# Mutating a minibinder against a DUF4440 domain-containing protein

The target is a DUF4440 domain-containing protein from Xanthomonadaceae: MHIKEYEERLRIAMLRSDVAELEVLIDDALLFVGPDGGIYTKADDLQLHRSGAQRMTQADWQAMEVRSYGTTCVTVVTAQLSGTLMEVPFAGQFRYVRTWVQREGIWRVVAGSVSPIAAPGI

The starting binder is a 64-residue minibinder: SEKEEIKKAAEEIREELLEIGKELGDKDTEKRIFFFLRLNSNNEYVVTGFADGRQITKKVKKRN

This is the structural model for those sequences.
């Protein structure tokens, strides 16, 4: 299974708040850097989905760069995201960097970050 | 409740970002507001809003 298929599984899992699928796709030792520079873990991410505090209505992978290094793969995804945080609407374009590691034929995200993409003229 | 506090924080951030956009003559700020919610190591919900390279952060204590 190519890493682009794993990225698509992740996209769908995020849209559906599919905690069972996220459990499979995300490594237990995940380190993720948010757009504000904060660090959060797999447990933090799953709790947001379980609680329903954040709901996605759009997660479009608009572009993807892939670099492969044997059992390590880095993806850079340009994403359009929309949804609500506690019913307050949001929308924006972001760039994710994710590091995937394959163990026993399964790829999992071990690290990542997301940065907002500024609008033209800013 | 902590849910209502998070919602209020997001609404306040949205209003502040919209006011900044209006002061800058930007008619489309509301189409580019995004939120990020996380739990930090101090057991606080951190609500961050973004618009066009600006960000505003508010914190809400998680109740045990």
């Amino acid at each position: 299974m190519h890493i682009k298929e794993y990225e698509e599984r992740l996209r769908i899992a995020m849209l559906r708040s599919d905690v069972a699928e996220l459990e499979v796709l995300i490594d237990d030792a995940l380190l993720f850097v948010g757009p504000d520079g904060g660090i959060y873990t797999k447990a933090d991410d799953l709790q947001l989905h379980r609680s329903g505090a954040q709901r996605m209505t759009q997660a479009d992978w608009q572009a993807m760069e892939v670099r492969s290094y044997g059992t390590t793969c880095v993806t850079v995804v340009t994403a359009q995201l929309s949804g609500t945080l506690m019913e307050v609407p949001f929308a924006g374009q972001f760039r994710y960097v994710r590091t995937w590691v394959q163990r026993e034929g399964i790829w999992r995200v071990v690290a990542g970050s997301v940065s907002p993409i500024a609008a033209p003229g800013i | 409740s902590e849910k209502e506090e998070i919602k209020k924080a997001a609404e306040e951030i949205r209003e502040e970002l919209l006011e900044i956009g209006k002061e800058l003559g930007d008619k489309d700020t509301e189409k580019r507001i995004f939120f990020f919610l996380r739990l930090n190591s101090n057991n606080e919900y951190v609500v961050t809003g973004f618009a066009d390279g600006r960000q505003i952060t508010k914190k809400v204590k998680k109740r045990n």

The site combines a hydrophobic patch, including target Leu85, Val88, Phe90 and Phe94, with loops that carry the acidic Asp36 and Glu87. The binder's first helix lies against target Met86, Glu87 and Val88, its first strand covers the hydrophobic patch, and its second strand meets target Pro35 and Asp36.

All structures and binding effects here are computed rather than measured, and may be mistaken. Each design adds one mutation to the baseline, the best binder so far.

Design 1. p.Lys31Glu on the binder leaves predicted binding about level with the baseline. Lys31 sits in a binder loop and only grazes target Ala91, and the glutamate cannot be placed reliably. Such a marginal position may be indifferent to charge reversal. The starting binder remains the baseline.

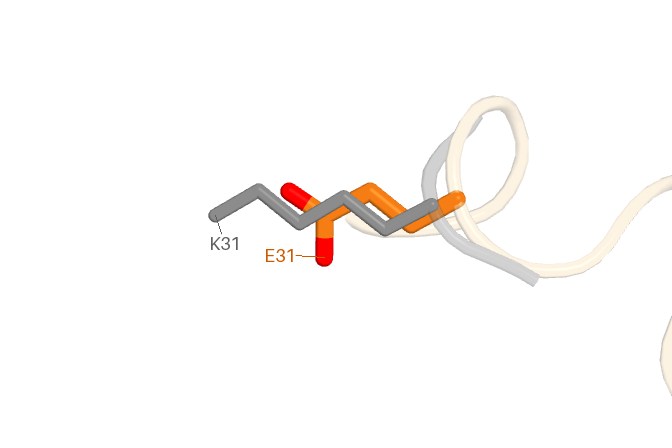
Close-up of p.Lys31Glu, with the old side chain gray and the new one orange; target residues, blue in close-ups, are too distant to appear here. Here and below, any dashes link polar atoms that lie close in one sampled model; a bond that most other predictions lack is treated as absent in the text.

Design 2. p.Arg14Tyr is predicted to be roughly binding-neutral. In the binder's first helix, arginine brushes target Val88 and Pro89, whereas tyrosine rests against both. Elsewhere, binder Phe36 gains contact with target Val114 while binder Leu37 loses target Leu85. These shifts may cancel, and Arg14 stays.

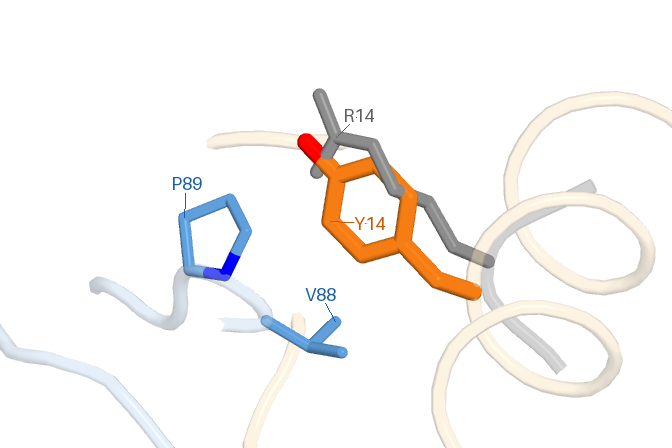
The p.Arg14Tyr mutation beside target Val88 and Pro89.

Design 3. Following p.Arg32Asn, the binder is expected to hold the target about as tightly as the baseline does. The long loop arginine lies against target Ala119, while the shorter asparagine just reaches target Ala91 and Gly92. Neither arrangement appears decisive, and the mutation is set aside.

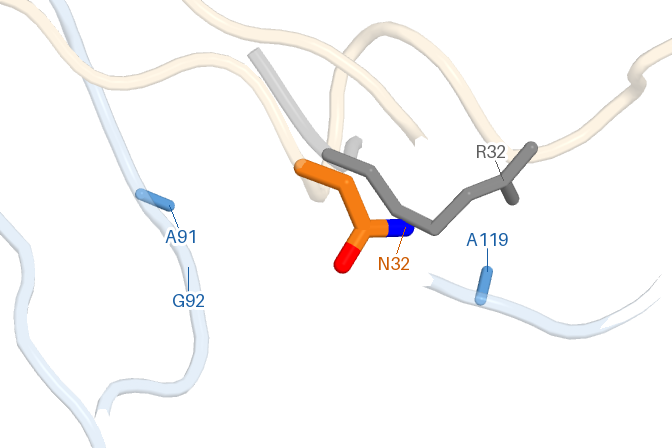
The p.Arg32Asn mutation with target Ala91, Gly92 and Ala119.

Design 4. The p.Phe34Leu change seems to help predicted binding greatly. On the binder's first strand, phenylalanine contacts target Phe90 and Phe94. Leucine gives up Phe90 and lies along target Ala91, Gly92, Gln93 and Phe94. A smaller, branched side chain probably fits this stretch of strand better than a rigid ring, even with aromatic neighbours. This design becomes the baseline.

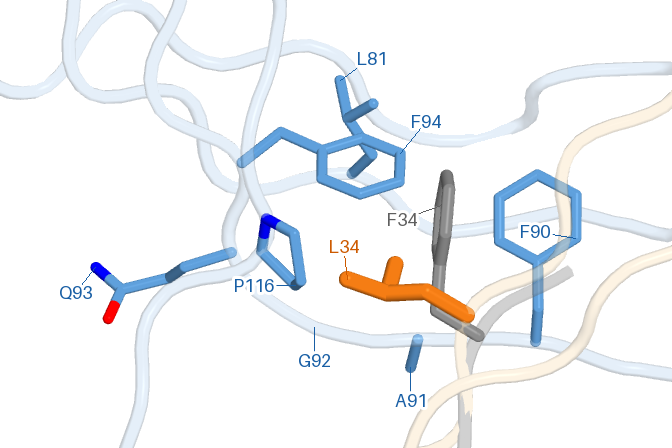
The p.Phe34Leu mutation among target Leu81, Phe90 through Phe94, and Pro116.

Design 5. With p.Lys7Phe, modelled binding weakens sharply. Lys7, in the binder's first helix, touches target Met86 and forms a salt bridge with target Glu87. Phenylalanine keeps Met86 and adds target Val88, but cannot pair with a charge. Binder Arg38 also switches its salt bridge from target Asp36 to Asp45, and binder Thr48 loses contact with Asp36. The added hydrophobic contact apparently cannot repay these disturbances, so Lys7 stays.

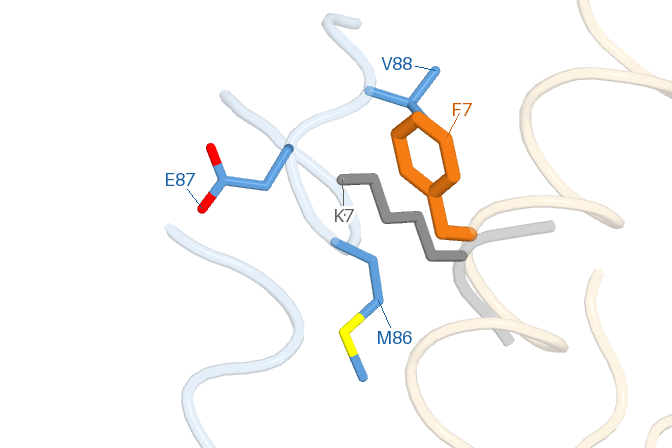
The p.Lys7Phe mutation beside target Met86, Glu87 and Val88.

Design 6. The p.Phe35Trp mutant is classed as strongly affinity-reducing in the prediction. Phe35, on the binder's first strand, nestles against target Leu85, Val88 and Phe90. The larger tryptophan may not fit there, although its position is too uncertain to confirm this. The baseline is unchanged.

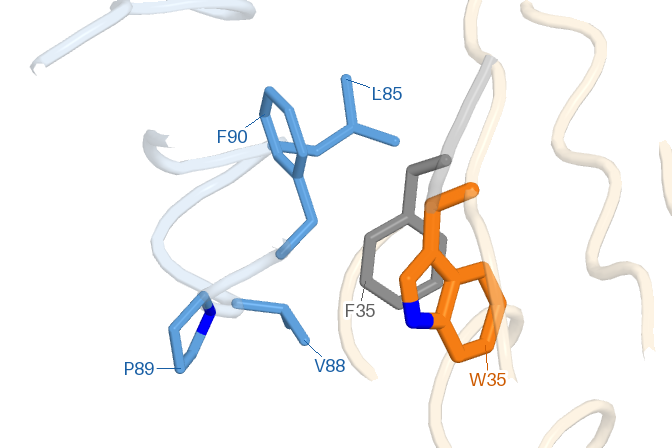
The p.Phe35Trp mutation with target Leu85, Val88, Pro89 and Phe90.

Design 7. p.Ala10Tyr on the binder sends predicted binding far below the baseline. Alanine's methyl group sits against target Val88, and the tyrosine has no dependable modelled position. A plausible reading is that the first helix passes too close to the target to admit a large ring. Ala10 is retained.

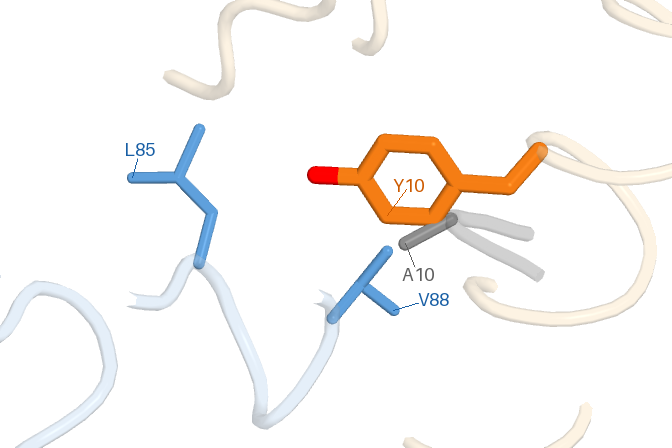
The p.Ala10Tyr mutation near target Leu85 and Val88.

Design 8. p.Leu34Thr is a large loss for computed binding. Threonine keeps target Gly92 and Phe94 but lets go of Ala91 and Gln93. Binder Arg32 also loses a backbone hydrogen bond to target Ala91, and binder Arg14 and Thr48 lose packing against target Pro89 and Asp36, respectively. Threonine generally suits strands, but it is probably too short and polar to fill this space. Leu34 stays.

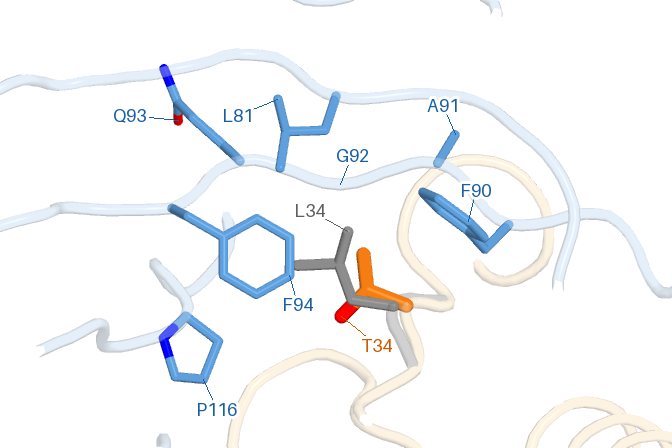
The p.Leu34Thr mutation among target Leu81, Phe90 through Phe94, and Pro116.

Design 9. Following p.Leu34Met, the binder is expected to bind less tightly. Methionine reaches target Leu81 and Phe90 and keeps Phe94, but drops leucine's contacts with Ala91, Gly92 and Gln93. The penalty is milder than with threonine, suggesting that hydrophobicity helps here but that shape matters too. The baseline keeps leucine.

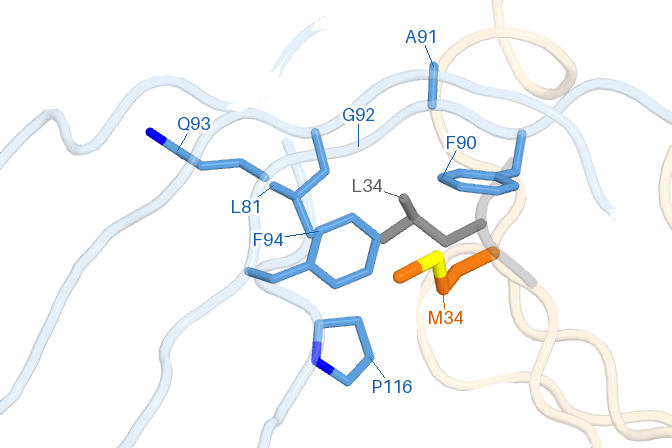
The p.Leu34Met mutation with target Leu81, Phe90 through Phe94, and Pro116.

Design 10. The p.Leu37Pro change seems to do little to predicted binding. Both residues contact target Leu48 and Leu85 from the binder's first strand. Hydrogen bonds from binder Arg14 and Arg32 to the target backbone disappear, as does the salt bridge from binder Arg38 to target Asp36. In exchange, binder Lys3 hydrogen-bonds to the backbone of target Ser51, and binder Phe36 and Arg38 meet target Phe32 and Asp44, respectively. Proline often disrupts strands, but here the gains may offset the losses. It is not carried forward.

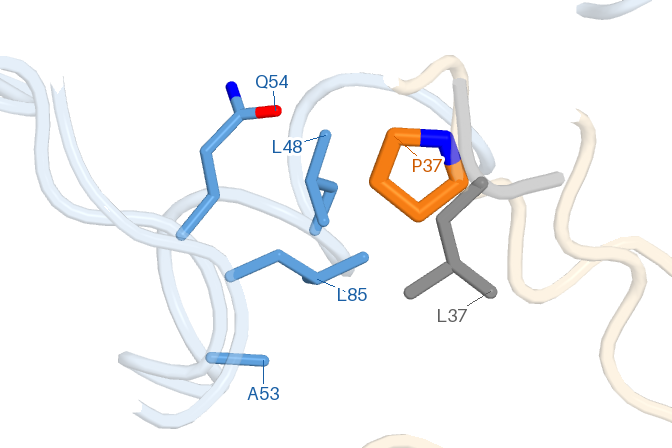
The p.Leu37Pro mutation beside target Leu48, Ala53, Gln54 and Leu85.

Design 11. With p.Thr48Ser, predicted binding improves. Threonine, on the binder's second strand, presses against target Asp36. Serine only skims that residue, and Gln55 from the binder's third strand now contacts it. Removing a methyl group while keeping the hydroxyl may give the aspartate room to settle among polar neighbours. Ser48 joins Leu34 in the baseline.

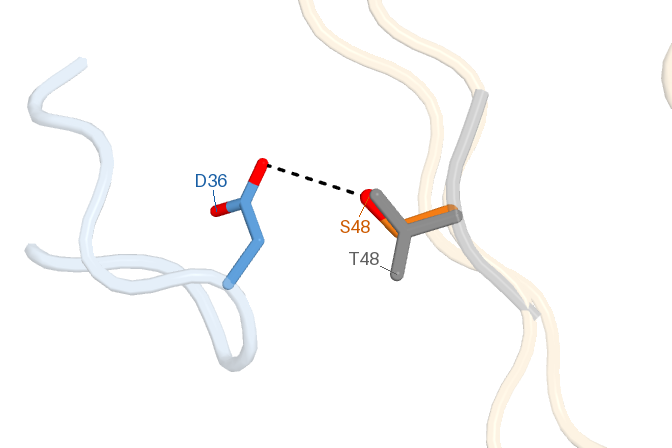
The p.Thr48Ser mutation next to target Asp36.

Design 12. The p.Leu34Tyr mutant is computed to be strongly affinity-reducing. Leucine now contacts target Pro116 as well as Ala91 through Phe94, whereas tyrosine touches only target Pro35 and Phe94. Binder Phe50 also loses target Pro116, though binder Arg38 gains target Tyr40. The ring seems unable to follow the target strand as leucine does, and the mutation is dropped.

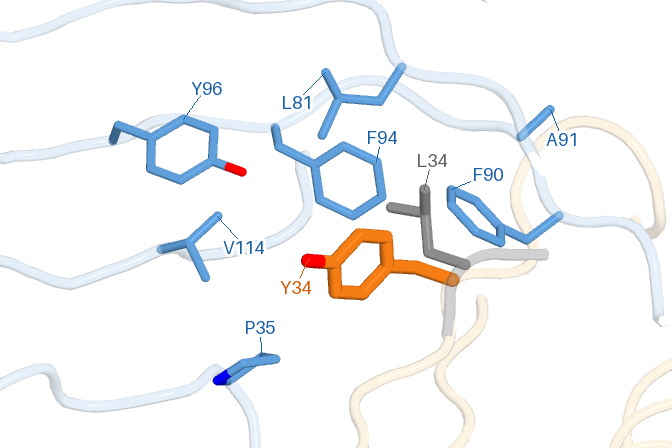
The p.Leu34Tyr mutation among target residues including Pro35, Phe90, Phe94 and Tyr96.

Design 13. p.Leu34Phe on the binder puts predicted binding far below the baseline. The restored phenylalanine contacts target Pro35, Phe90 and Phe94, giving up Ala91 through Gln93 and Pro116. As with tyrosine, binder Phe50 loses target Pro116, and here binder Arg38 trades packing against target Asp36 for Tyr40. This points to the ring, more than tyrosine's hydroxyl, as the likely problem. Leu34 remains.

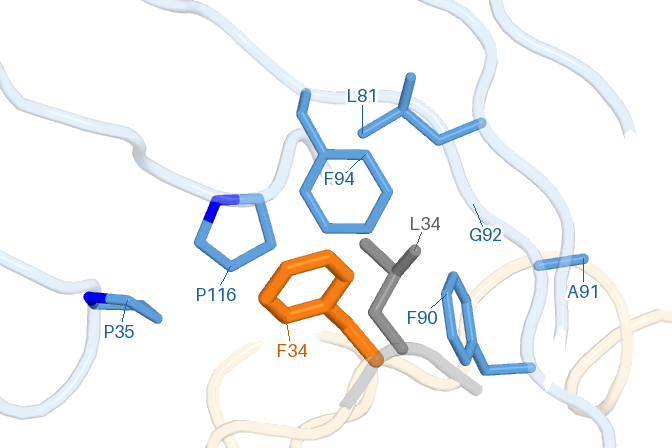
The p.Leu34Phe mutation among target residues including Pro35, Phe90, Phe94 and Pro116.

Design 14. p.Phe35Leu is a gain for modelled binding. Leucine keeps phenylalanine's partners, target Leu85, Val88 and Phe90, and binder Glu11 now reaches Val88 too. Together with the tryptophan result, this suggests that a smaller hydrophobic residue covers the patch while letting the first helix settle against it. Leu35 enters the baseline.

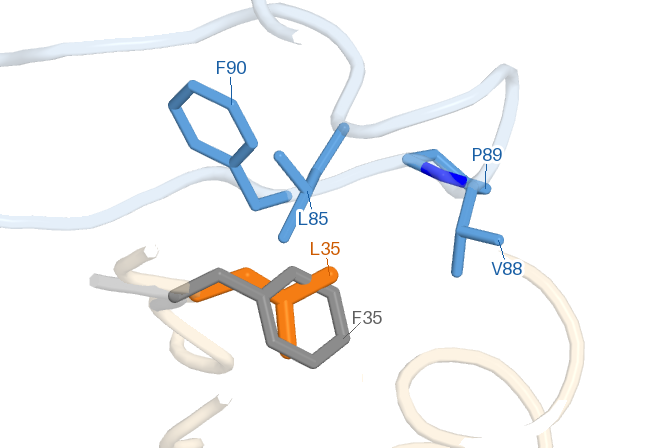
The p.Phe35Leu mutation with target Leu85, Val88, Pro89 and Phe90.

Design 15. Following p.Ala10Val, the binder is predicted to bind about as tightly as the baseline. Valine adds target Leu85 and Met86 to alanine's contact with Val88. At target Asp36, binder Phe36 gains a contact and binder Gln55 loses one. There appears to be room for valine, unlike tyrosine, but the extra contacts bring no clear benefit. Ala10 stays.

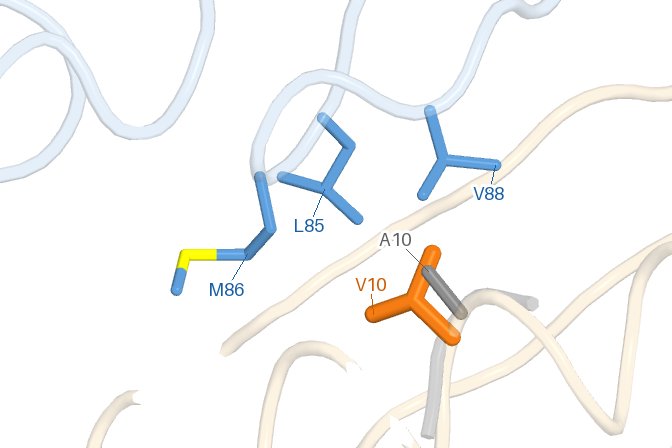
The p.Ala10Val mutation beside target Leu85, Met86 and Val88.

Design 16. The p.Ser48Asp change seems to hurt predicted binding badly. Where serine lightly touches target Asp36, aspartate brings a second negative charge close. Binder Glu11, Arg38 and Phe50 lose contacts with target Val88, Gly38 and Asp36, respectively. Charge repulsion is the likely cause, and Ser48 is kept.

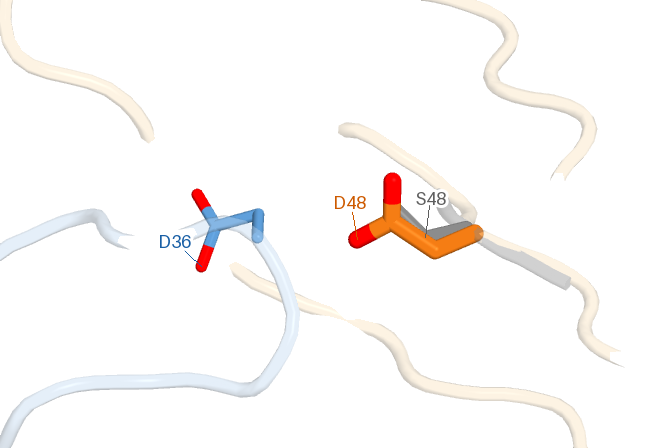
The p.Ser48Asp mutation next to target Asp36.

The best binder overall is design 14, which carries p.Phe34Leu, p.Phe35Leu and p.Thr48Ser. Its interface is modelled with confidence, and its predicted binding is far better than that of the starting binder.

Its sequence is: SEKEEIKKAAEEIREELLEIGKELGDKDTEKRILLFLRLNSNNEYVVSGFADGRQITKKVKKRN

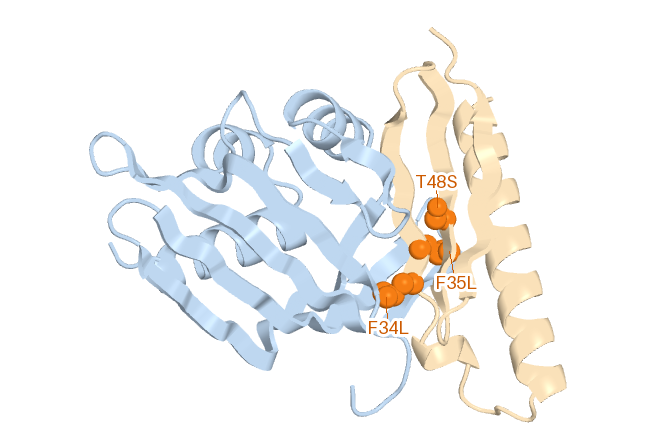
The whole final complex, with the target pale blue, the binder pale orange and the side chains that differ from the start as orange spheres.

Against this target, the predictions favor a hydrophobic first strand with closely fitted side chains. Binder position 34 does best with leucine along target Ala91 through Phe94, ahead of methionine and far ahead of threonine, phenylalanine or tyrosine. Position 35 also prefers leucine, against target Leu85, Val88 and Phe90. Binder Phe36 and Leu37 extend the packing, and Ile33 makes a backbone hydrogen bond to target Ala91.

Around that core, the predictions favor a small, neutral serine at binder position 48 near target Asp36, which pairs with binder Arg38. They also favor lysine at position 7 opposite target Glu87, and alanine or valine at position 10 against target Val88. The mutations tried at binder positions 14, 31, 32 and 37 make little difference. The main things to avoid are aromatic rings at binder positions 7, 10 and 34, tryptophan at 35, and a negative charge at 48.